Designing a minibinder for a Thermomonas SRPBCC family protein

This site poses a mixed chemical problem. On the target, an SRPBCC family protein from Thermomonas, loops with exposed backbone run beside a helical surface where nonpolar side chains lie among acidic ones. A binder has to cover the greasy parts while offering partners to the polar groups it takes away from water. All structures and binding outcomes here are computed, and none has been measured.

Target sequence: MANRNWVLAGMLVALPAIAEDVAFEGHTLEVDASREARPIMGMRGTRYSIPGSASQIVGRVQYCAAQQPAAITIESVDAEAGRLVAGSRAAYRQKGRRSVRARMTVETGEGNFLVVFTDLATASADTGGFAPLIQQDGAGWESALEAVIGIEQPLLDCMFR

Starting binder, 63 residues: EIIYMSFDLPIGATKEQLRDPEFVRAVAREALAPLVAAGYEIQTVRAYRRDDGTYRFYYRLKR

In silico complex, binder last:
């Protein structure tokens, strides 16, 4: 009897988080799977290596973001906390002209930084009404996120120049 | 119509190889073959160092 241990996994041990992580083109999406629409709450890249202190790297992010005034509007810089927050936007095409917007947060540490996009929304250029991105077939979330990656790439290119 | 995409490559390329435009282009052609078959033209490829020492590749594609 002692060697027939039956271990019942309780519901409290293996419960998934409210947010679901979804891989997309080198990024991690945070999806709210508890909601029927499956809204995309964020898109996180990877942590990059670059020389400098957290505050020096924030300053470089500020400089590089400023080179893209049409796509990025810096909203706050906190060099002590190693954080920059900006609004970001891009135009793209998907059955007509569309815009995507996102809050861009860059978090820096000693010798590293991470770019995170939140508050993701898309709109038709004709109507201009922004709606959240949702992970549903036919909703066009892939093209919108690819346009957001298009904001990220020139920033990275400047950072690593 | 321009899109940007990214992916990681396995560790194994030297720093000198990653600085060689011909090597980087060859890797990109292999990884992006399905998109090229769908009519996309690869315009640029960049590689960025991650904090674990590997590299992430970014592409600019046009169709």
């Amino acid at each position: 009897m002692a060697n027939r241990n039956w271990v019942l996994a309780g519901m409290l041990v293996a419960l998934p988080a409210i947010a679901e992580d979804v891989a997309f083109e080198g990024h991690t999406l945070e999806v709210d799977a508890s909601r029927e629409a499956r809204p995309i709450m964020g898109m996180r890249g990877t942590r990059y290596s670059i020389p400098g202190s957290a505050s020096q790297i924030v300053g470089r992010v500020q400089y590089c973001a400023a080179q893209q005034p049409a796509a990025i509007t810096i909203e706050s810089v906190d060099a002590e906390a190693g954080r920059l927050v900006a609004g970001s936007r891009a135009a793209y095409r998907q059955k007509g002209r569309r815009s995507v917007r996102a809050r861009m947060t860059v978090e820096t540490g000693e010798g590293n930084f991470l770019v995170v996009f939140t508050d993701l929304a898309t709109a038709s250029a004709d109507t201009g009404g922004f709606a959240p991105l949702i992970q549903q077939d036919g909703a066009g979330w892939e093209s919108a996120l690819e346009a957001v990656i298009g904001i990220e790439q020139p920033l990275l290119d400047c950072m690593f120049r | 119509e321009i899109i940007y995409m990214s992916f990681d490559l396995p560790i194994g390329a030297t720093k000198e190889q990653l600085r060689d435009p011909e090597f980087v282009r060859a890797v990109a052609r292999e990884a992006l073959a399905p998109l090229v078959a769908a009519g996309y033209e690869i315009q640029t490829v960049r590689a960025y160092r991650r904090d674990d020492g590997t590299y992430r590749f970014y592409y600019r594609l046009k169709r």

The starting binder meets the target with its three strands. Each trial makes one or more substitutions in the incumbent, the best design so far, and is compared with it. Both chains have a Y48, so the target's is always identified as such.

1. Q: Would R46→Y likely compromise the binder's hold on the target? A: Yes, the predicted hold is weaker. In the incumbent, R46 on the binder's second strand forms a salt bridge with target D157. Tyrosine can donate a hydrogen bond but has no positive charge, and the variant cannot be placed on the target with confidence. Losing the charge pair is a plausible cause. The starting design remains the incumbent.

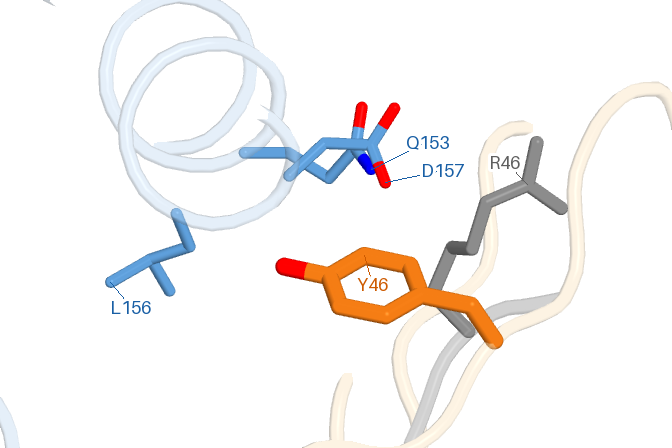
R46→Y laid onto the earlier design's pose near target Q153, L156 and D157, with the old side chain gray, the new one orange and target residues blue. Throughout, dashed lines are the polar contacts of just the one model drawn; the text counts only contacts that most of the models share.

2. Q: Is the Y48→H + D51→A variant predicted to bind better than the incumbent, worse, or the same? A: Worse. Binder Y48, on the second strand, rests against the target's Y48, L156, D157 and F160 and hydrogen-bonds to Q153 and the D157 backbone. D51, in the following loop, lies against target R47 and pairs with its backbone. No reliable arrangement emerges for the variant. Histidine's smaller ring and alanine's lone methyl could each cover less of the target, but their effects cannot be separated, and neither is kept.

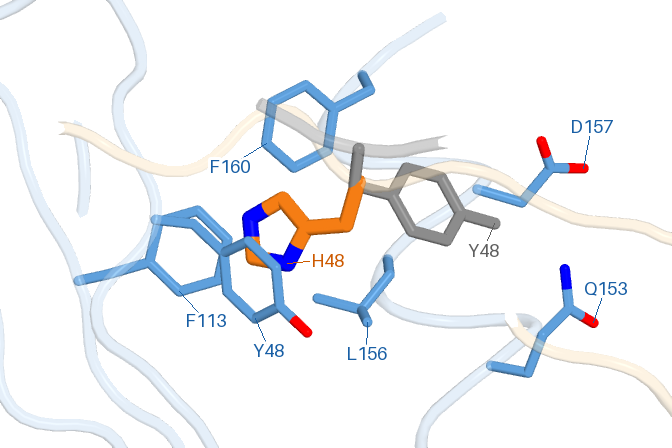
Y48→H laid onto the earlier design's pose, with target Y48, F113, Q153, L156, D157 and F160.

3. Q: What does D51→I do to the modelled strength of the complex? A: It strengthens it. Isoleucine preserves the backbone hydrogen bond and packing with target R47 and also reaches N112. Elsewhere, binder R49 settles against target S49, while binder Y58 stops packing on E152. An acid beside an arginine looks attractive, but D51 showed no salt bridge, and a branched hydrocarbon may be better suited to lying along the arginine's nonpolar stem. The design with I51 becomes the incumbent.

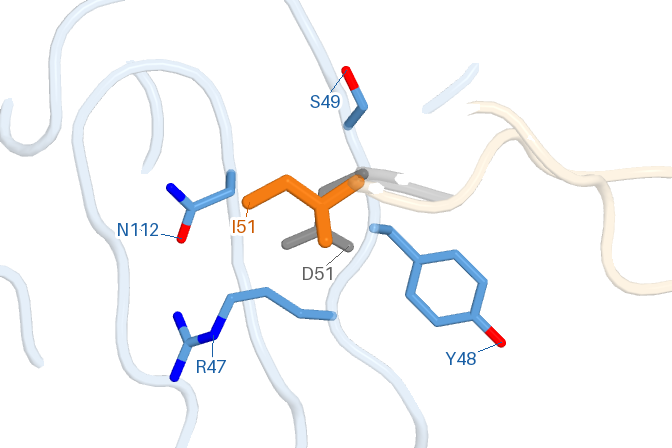
D51→I beside target R47, Y48, S49 and N112.

4. Q: Does R19→A reduce the binder's predicted affinity for the target? A: Yes, it does. Position 19 lies in the binder's first helix, and neither side chain makes a lasting contact with the target. The differences appear at binder Y58, which loses its hydrogen bond to target H27 and its packing on I149. An indirect effect on the binder's shape is possible, though the contacts do not show how it would arise. R19 stays.

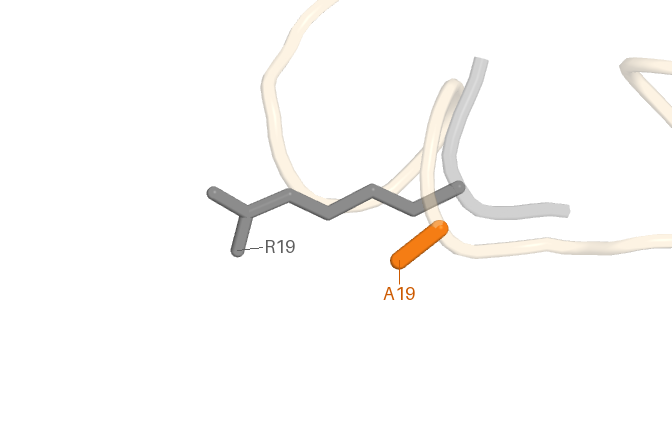
R19→A, with no target residue close enough to be drawn.

5. Q: Is predicted binding lower or higher after Y58→W? A: Neither; it is essentially the same. On the binder's third strand, Y58 hydrogen-bonds to the target's H27, Y48 and E152 and lies against H27, I149, Q153 and L156. Tryptophan retains that packing and extends it to E152, but of those hydrogen bonds keeps only the one to target Y48. Binder Y48 also gains a hydrogen bond to D157. The gains may simply offset the losses, and the incumbent keeps its tyrosine.

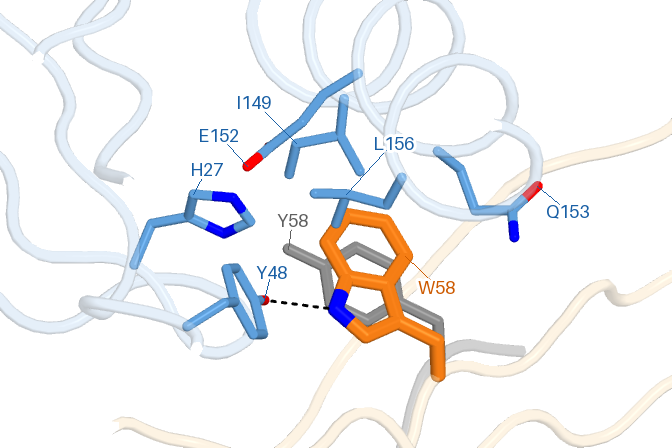
Y58→W among target H27, Y48, I149, E152, Q153 and L156.

6. Q: Would Y48→L likely loosen the binder's hold? A: Yes, the predicted hold is far weaker, and the complex has no dependable pose. Leucine is hydrophobic, which might seem enough beside the target's Y48, L156 and F160. However, it is shorter than tyrosine and has neither a flat ring nor a hydroxyl for the polar groups of Q153 and D157. Hydrophobicity alone appears insufficient here, and the substitution is dropped.

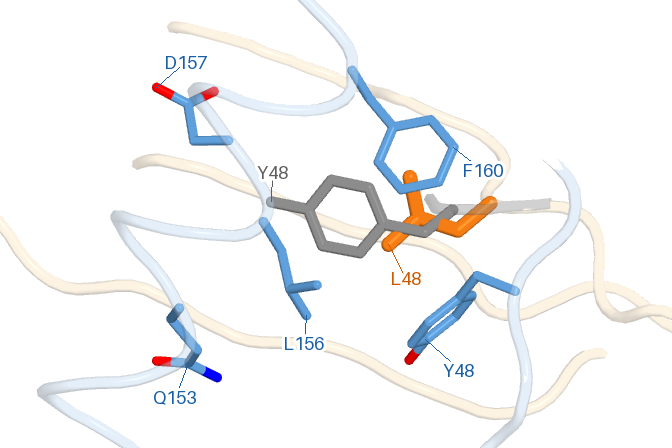
Y48→L with target Y48, Q153, L156, D157 and F160.

7. Q: Is S6→P + Y48→R expected to bind better than the incumbent, worse, or the same? A: Far worse. S6, on the binder's first strand, hydrogen-bonds to the backbone of target E25 and G26. Proline removes its hydroxyl and tends to disrupt strands, while arginine at binder position 48 replaces the ring with a flexible, charged chain beside target L156 and F160. Either could explain why the variant finds no convincing placement. The incumbent is unchanged.

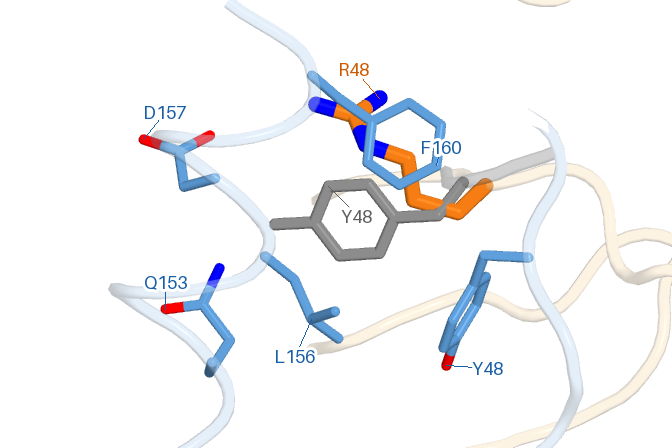
Y48→R laid onto the earlier design's pose, with target Y48, Q153, L156, D157 and F160.

8. Q: What does Y48→I do to the computed strength of the complex? A: It weakens it greatly, leaving the binder's position uncertain. Isoleucine generally suits a strand, but its bulk sits near the backbone. Like leucine, it probably cannot both cover the target's Y48, L156 and F160 and satisfy the polar groups beside them. The two results suggest a need for tyrosine's ring, its hydroxyl or both, without telling which. Binder Y48 is retained.

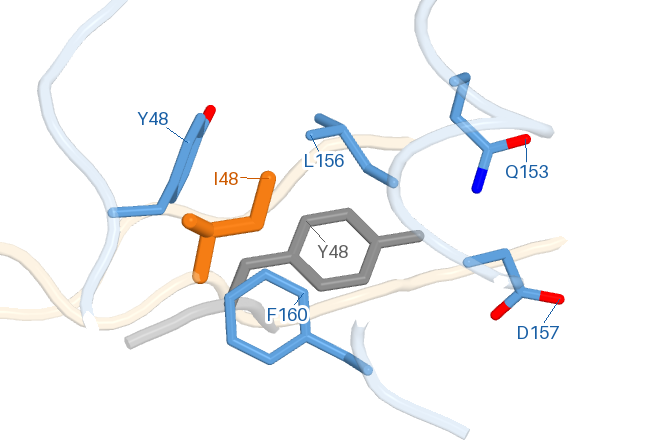
Y48→I laid onto the earlier design's pose, with target Y48, Q153, L156, D157 and F160.

9. Q: Does R49→H + R50→E reduce the modelled affinity? A: Yes, sharply. Both arginines belong to the binder's second strand. R49 pairs backbone to backbone with target S49 and rests against it, while R50 hydrogen-bonds to T46 and lies over the target's T46 and Y48. The variant yields no trustworthy pose. It removes two positive charges and adds a negative one, which may suit this acid-bearing site poorly, but neither substitution can be singled out. Both are discarded.

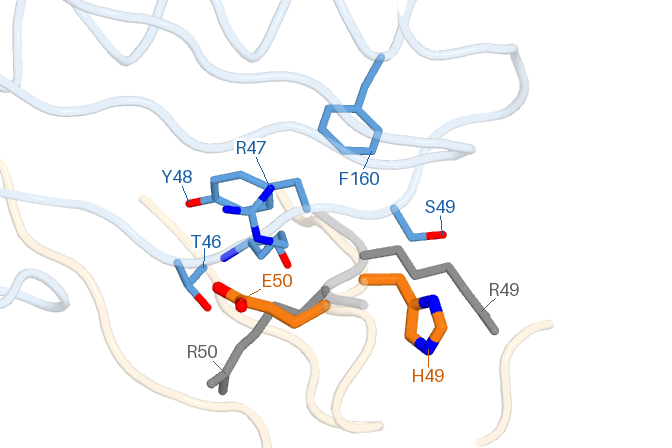
R49→H + R50→E laid onto the earlier design's pose, with target T46, R47, Y48, S49 and F160.

10. Q: Is computed binding lower or higher after F7→L + P10→R? A: Much higher. Binder position 7 is in the first strand and position 10 in the loop after it, and neither touches the target consistently, before or after. Other contacts shift: binder Y4 moves off target G150 and Q153 and onto E146, binder Y48 gains a hydrogen bond to D157, and binder S6 loses its bond to the E25 backbone. The pair may alter how the first strand sits, but the contacts do not account for so large a gain or credit it to either substitution. Both enter the new incumbent.

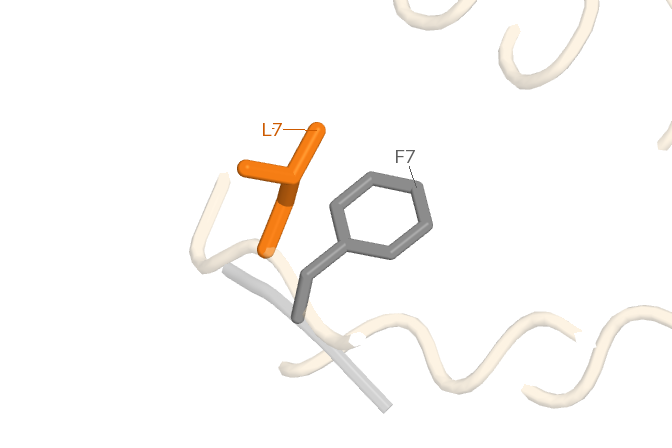
F7→L, with no target residue near enough to be drawn.

11. Q: Would R49→K likely compromise the binder's hold? A: Yes, the predicted hold is much weaker. Lysine keeps the positive charge, the backbone pairing with target S49 and the packing against it, and binder Y48 even adds packing on D157. The contacts therefore leave the loss unexplained. Arginine's broad, flat guanidinium group may supply something that lysine's amine cannot. R49 stays in the incumbent.

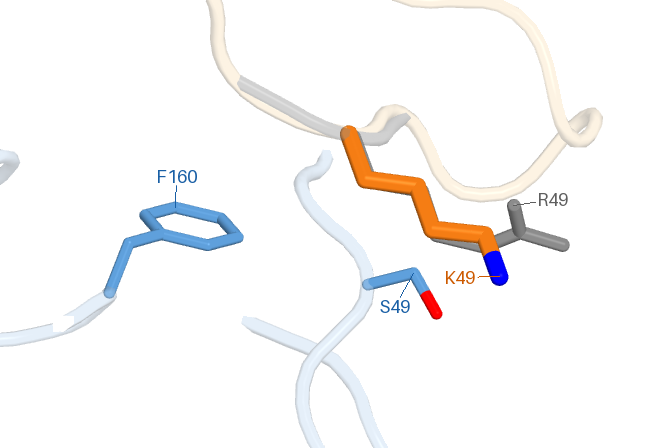
R49→K beside target S49 and F160.

12. Q: Is Y4→V + R46→D predicted to bind better than the incumbent, worse, or the same? A: Far worse, with no reliable pose. Binder Y4 rests against target E25 and E146, which valine may be too short to reach. Aspartate at binder position 46 would replace the salt bridge to target D157 with facing negative charges. That fits the loss seen with R46→Y, although the valine's share is unknown. Neither substitution is carried forward.

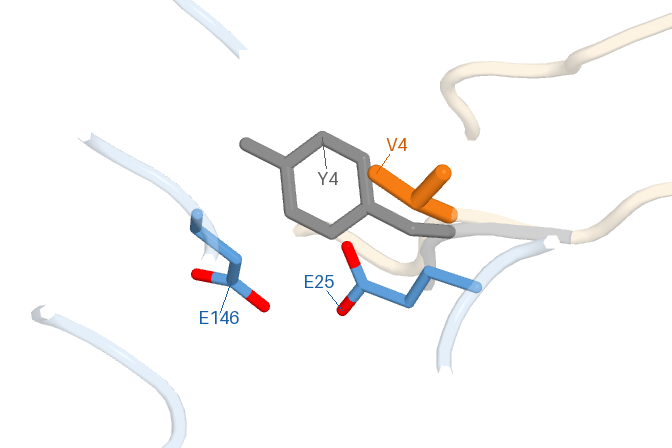
Y4→V laid onto the earlier design's pose, with target E25 and E146.

13. Q: What does Y48→E + R49→L do to the predicted strength of the complex? A: It weakens it severely, and the binder's placement becomes doubtful. Glutamate gives up the ring that covers the target's Y48, L156 and F160 and would bring an acid toward D157, tyrosine's hydrogen-bond partner. Leucine removes the arginine lying against target S49. Each position has already been sensitive on its own, so either or both may be responsible. The incumbent stands.

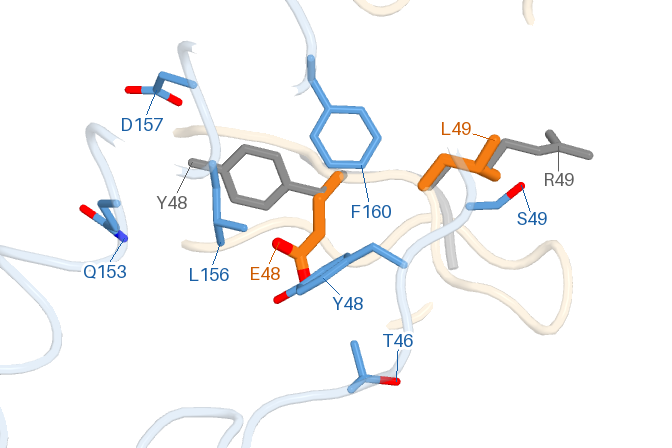
Y48→E + R49→L laid onto the earlier design's pose, with target T46, Y48, S49, Q153, L156, D157 and F160.

14. Q: Does Y4→R reduce the binder's expected affinity? A: No, it raises it. From the binder's first strand, arginine still lies against target E25 and E146, as tyrosine did, and adds a salt bridge to E146. Its long chain apparently preserves the packing while its tip supplies the opposite charge that tyrosine lacked. The design with R4 becomes the incumbent.

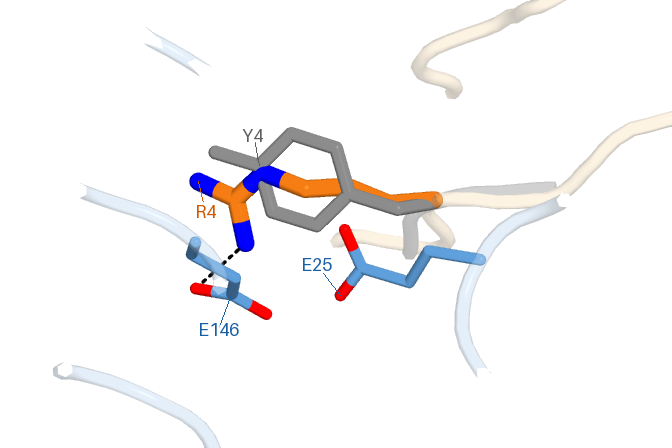
Y4→R beside target E25 and E146.

15. Q: Is modelled binding lower or higher after L9→R? A: Neither; it barely changes. Position 9 is also on the binder's first strand, but neither leucine nor arginine engages the target steadily there. The contrast with Y4→R suggests that an added positive charge is not automatically useful, and that having an acidic partner within reach matters. The incumbent keeps L9.

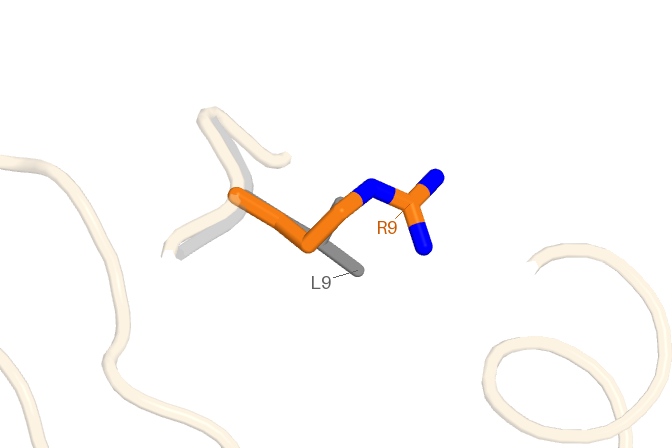
L9→R, with no target residue within drawing range.

16. Q: Would R50→H likely loosen the binder's hold? A: Yes, the predicted hold is far weaker. Binder R50 both hydrogen-bonds to target T46 and packs against it, whereas the histidine variant gives no credible pose. Histidine can form hydrogen bonds, but it is shorter, less flexible and mostly neutral, so it probably cannot reproduce arginine's fit along this target loop. R50 is retained.

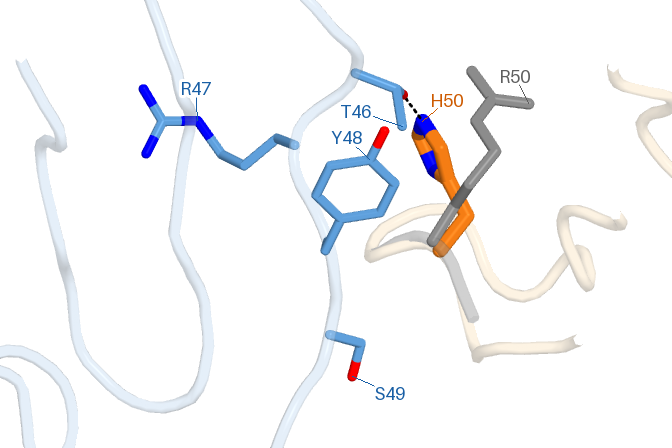
R50→H laid onto the earlier design's pose, with target T46, R47, Y48 and S49.

17. Q: Is R49→N + R50→S expected to bind better than the incumbent, worse, or the same? A: Far worse. Binder N49 maintains the backbone pairing and packing with target S49. Binder S50 loses the hydrogen bond to T46 and only grazes the target loop from T46 to S49. That is the visible loss, but R49→K shows that position 49 can suffer with its contacts intact, so serine cannot be assigned all the blame. Both arginines stay.

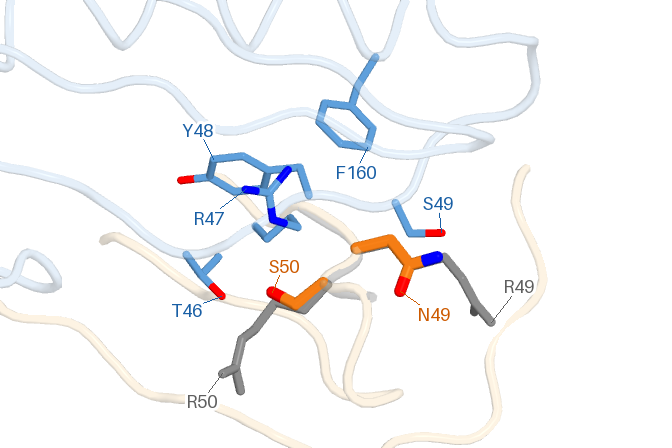
R49→N + R50→S beside target T46, R47, Y48, S49 and F160.

18. Q: What does R4→E do to the computed strength of the complex? A: It weakens it. Glutamate still touches target E25, but it loses the packing and salt bridge with E146 and brings a negative charge close to both acids. Charge complementarity is the likely explanation, since in single substitutions at this binder position the positive arginine outdoes both the neutral tyrosine and the negative glutamate. The incumbent keeps R4.

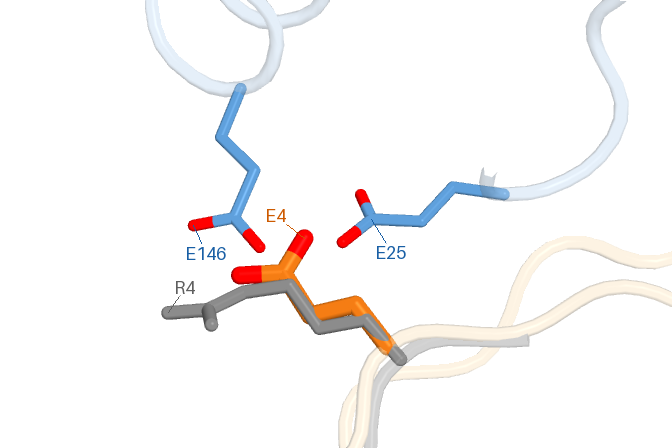
R4→E beside target E25 and E146.

The best design overall is the one from trial 14, which carries Y4→R + F7→L + P10→R + D51→I. It is predicted to bind far better than the starting design, and its interface is modelled with confidence.

Final binder: EIIRMSLDLRIGATKEQLRDPEFVRAVAREALAPLVAAGYEIQTVRAYRRIDGTYRFYYRLKR

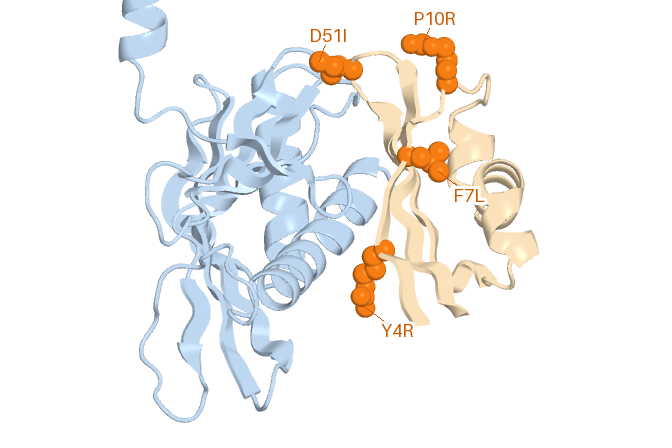
The whole final complex, with the target pale blue, the binder pale orange and the side chains that differ from the start shown as orange spheres.

For this target, the predictions favor an interface built around the binder's second strand and the loop after it. Binder position 48 does best with tyrosine, which covers the target's Y48, L156 and F160 and hydrogen-bonds to D157. Arginine is favored at 49, where the backbone pairs with target S49, and at 50, against T46. Isoleucine at 51 continues the backbone pairing at target R47 and packs against R47 and N112.

On either side, the predictions favor arginines facing the target's acids, with binder R4 at E146 and binder R46 at D157. On the third strand, position 58 accepts tyrosine or tryptophan near the target's H27 and Y48, while R56 contacts the G26 backbone and T46 but was never varied. Away from the interface, the models prefer L7 and R10 as a pair, and R19 over alanine, for reasons that remain unclear.

The predictions argue against placing acids opposite the target's acids, giving up the charge at binder position 46, using aliphatic side chains at 48, or shortening the arginines at 49 and 50. At 49, even lysine is predicted to bind far less well.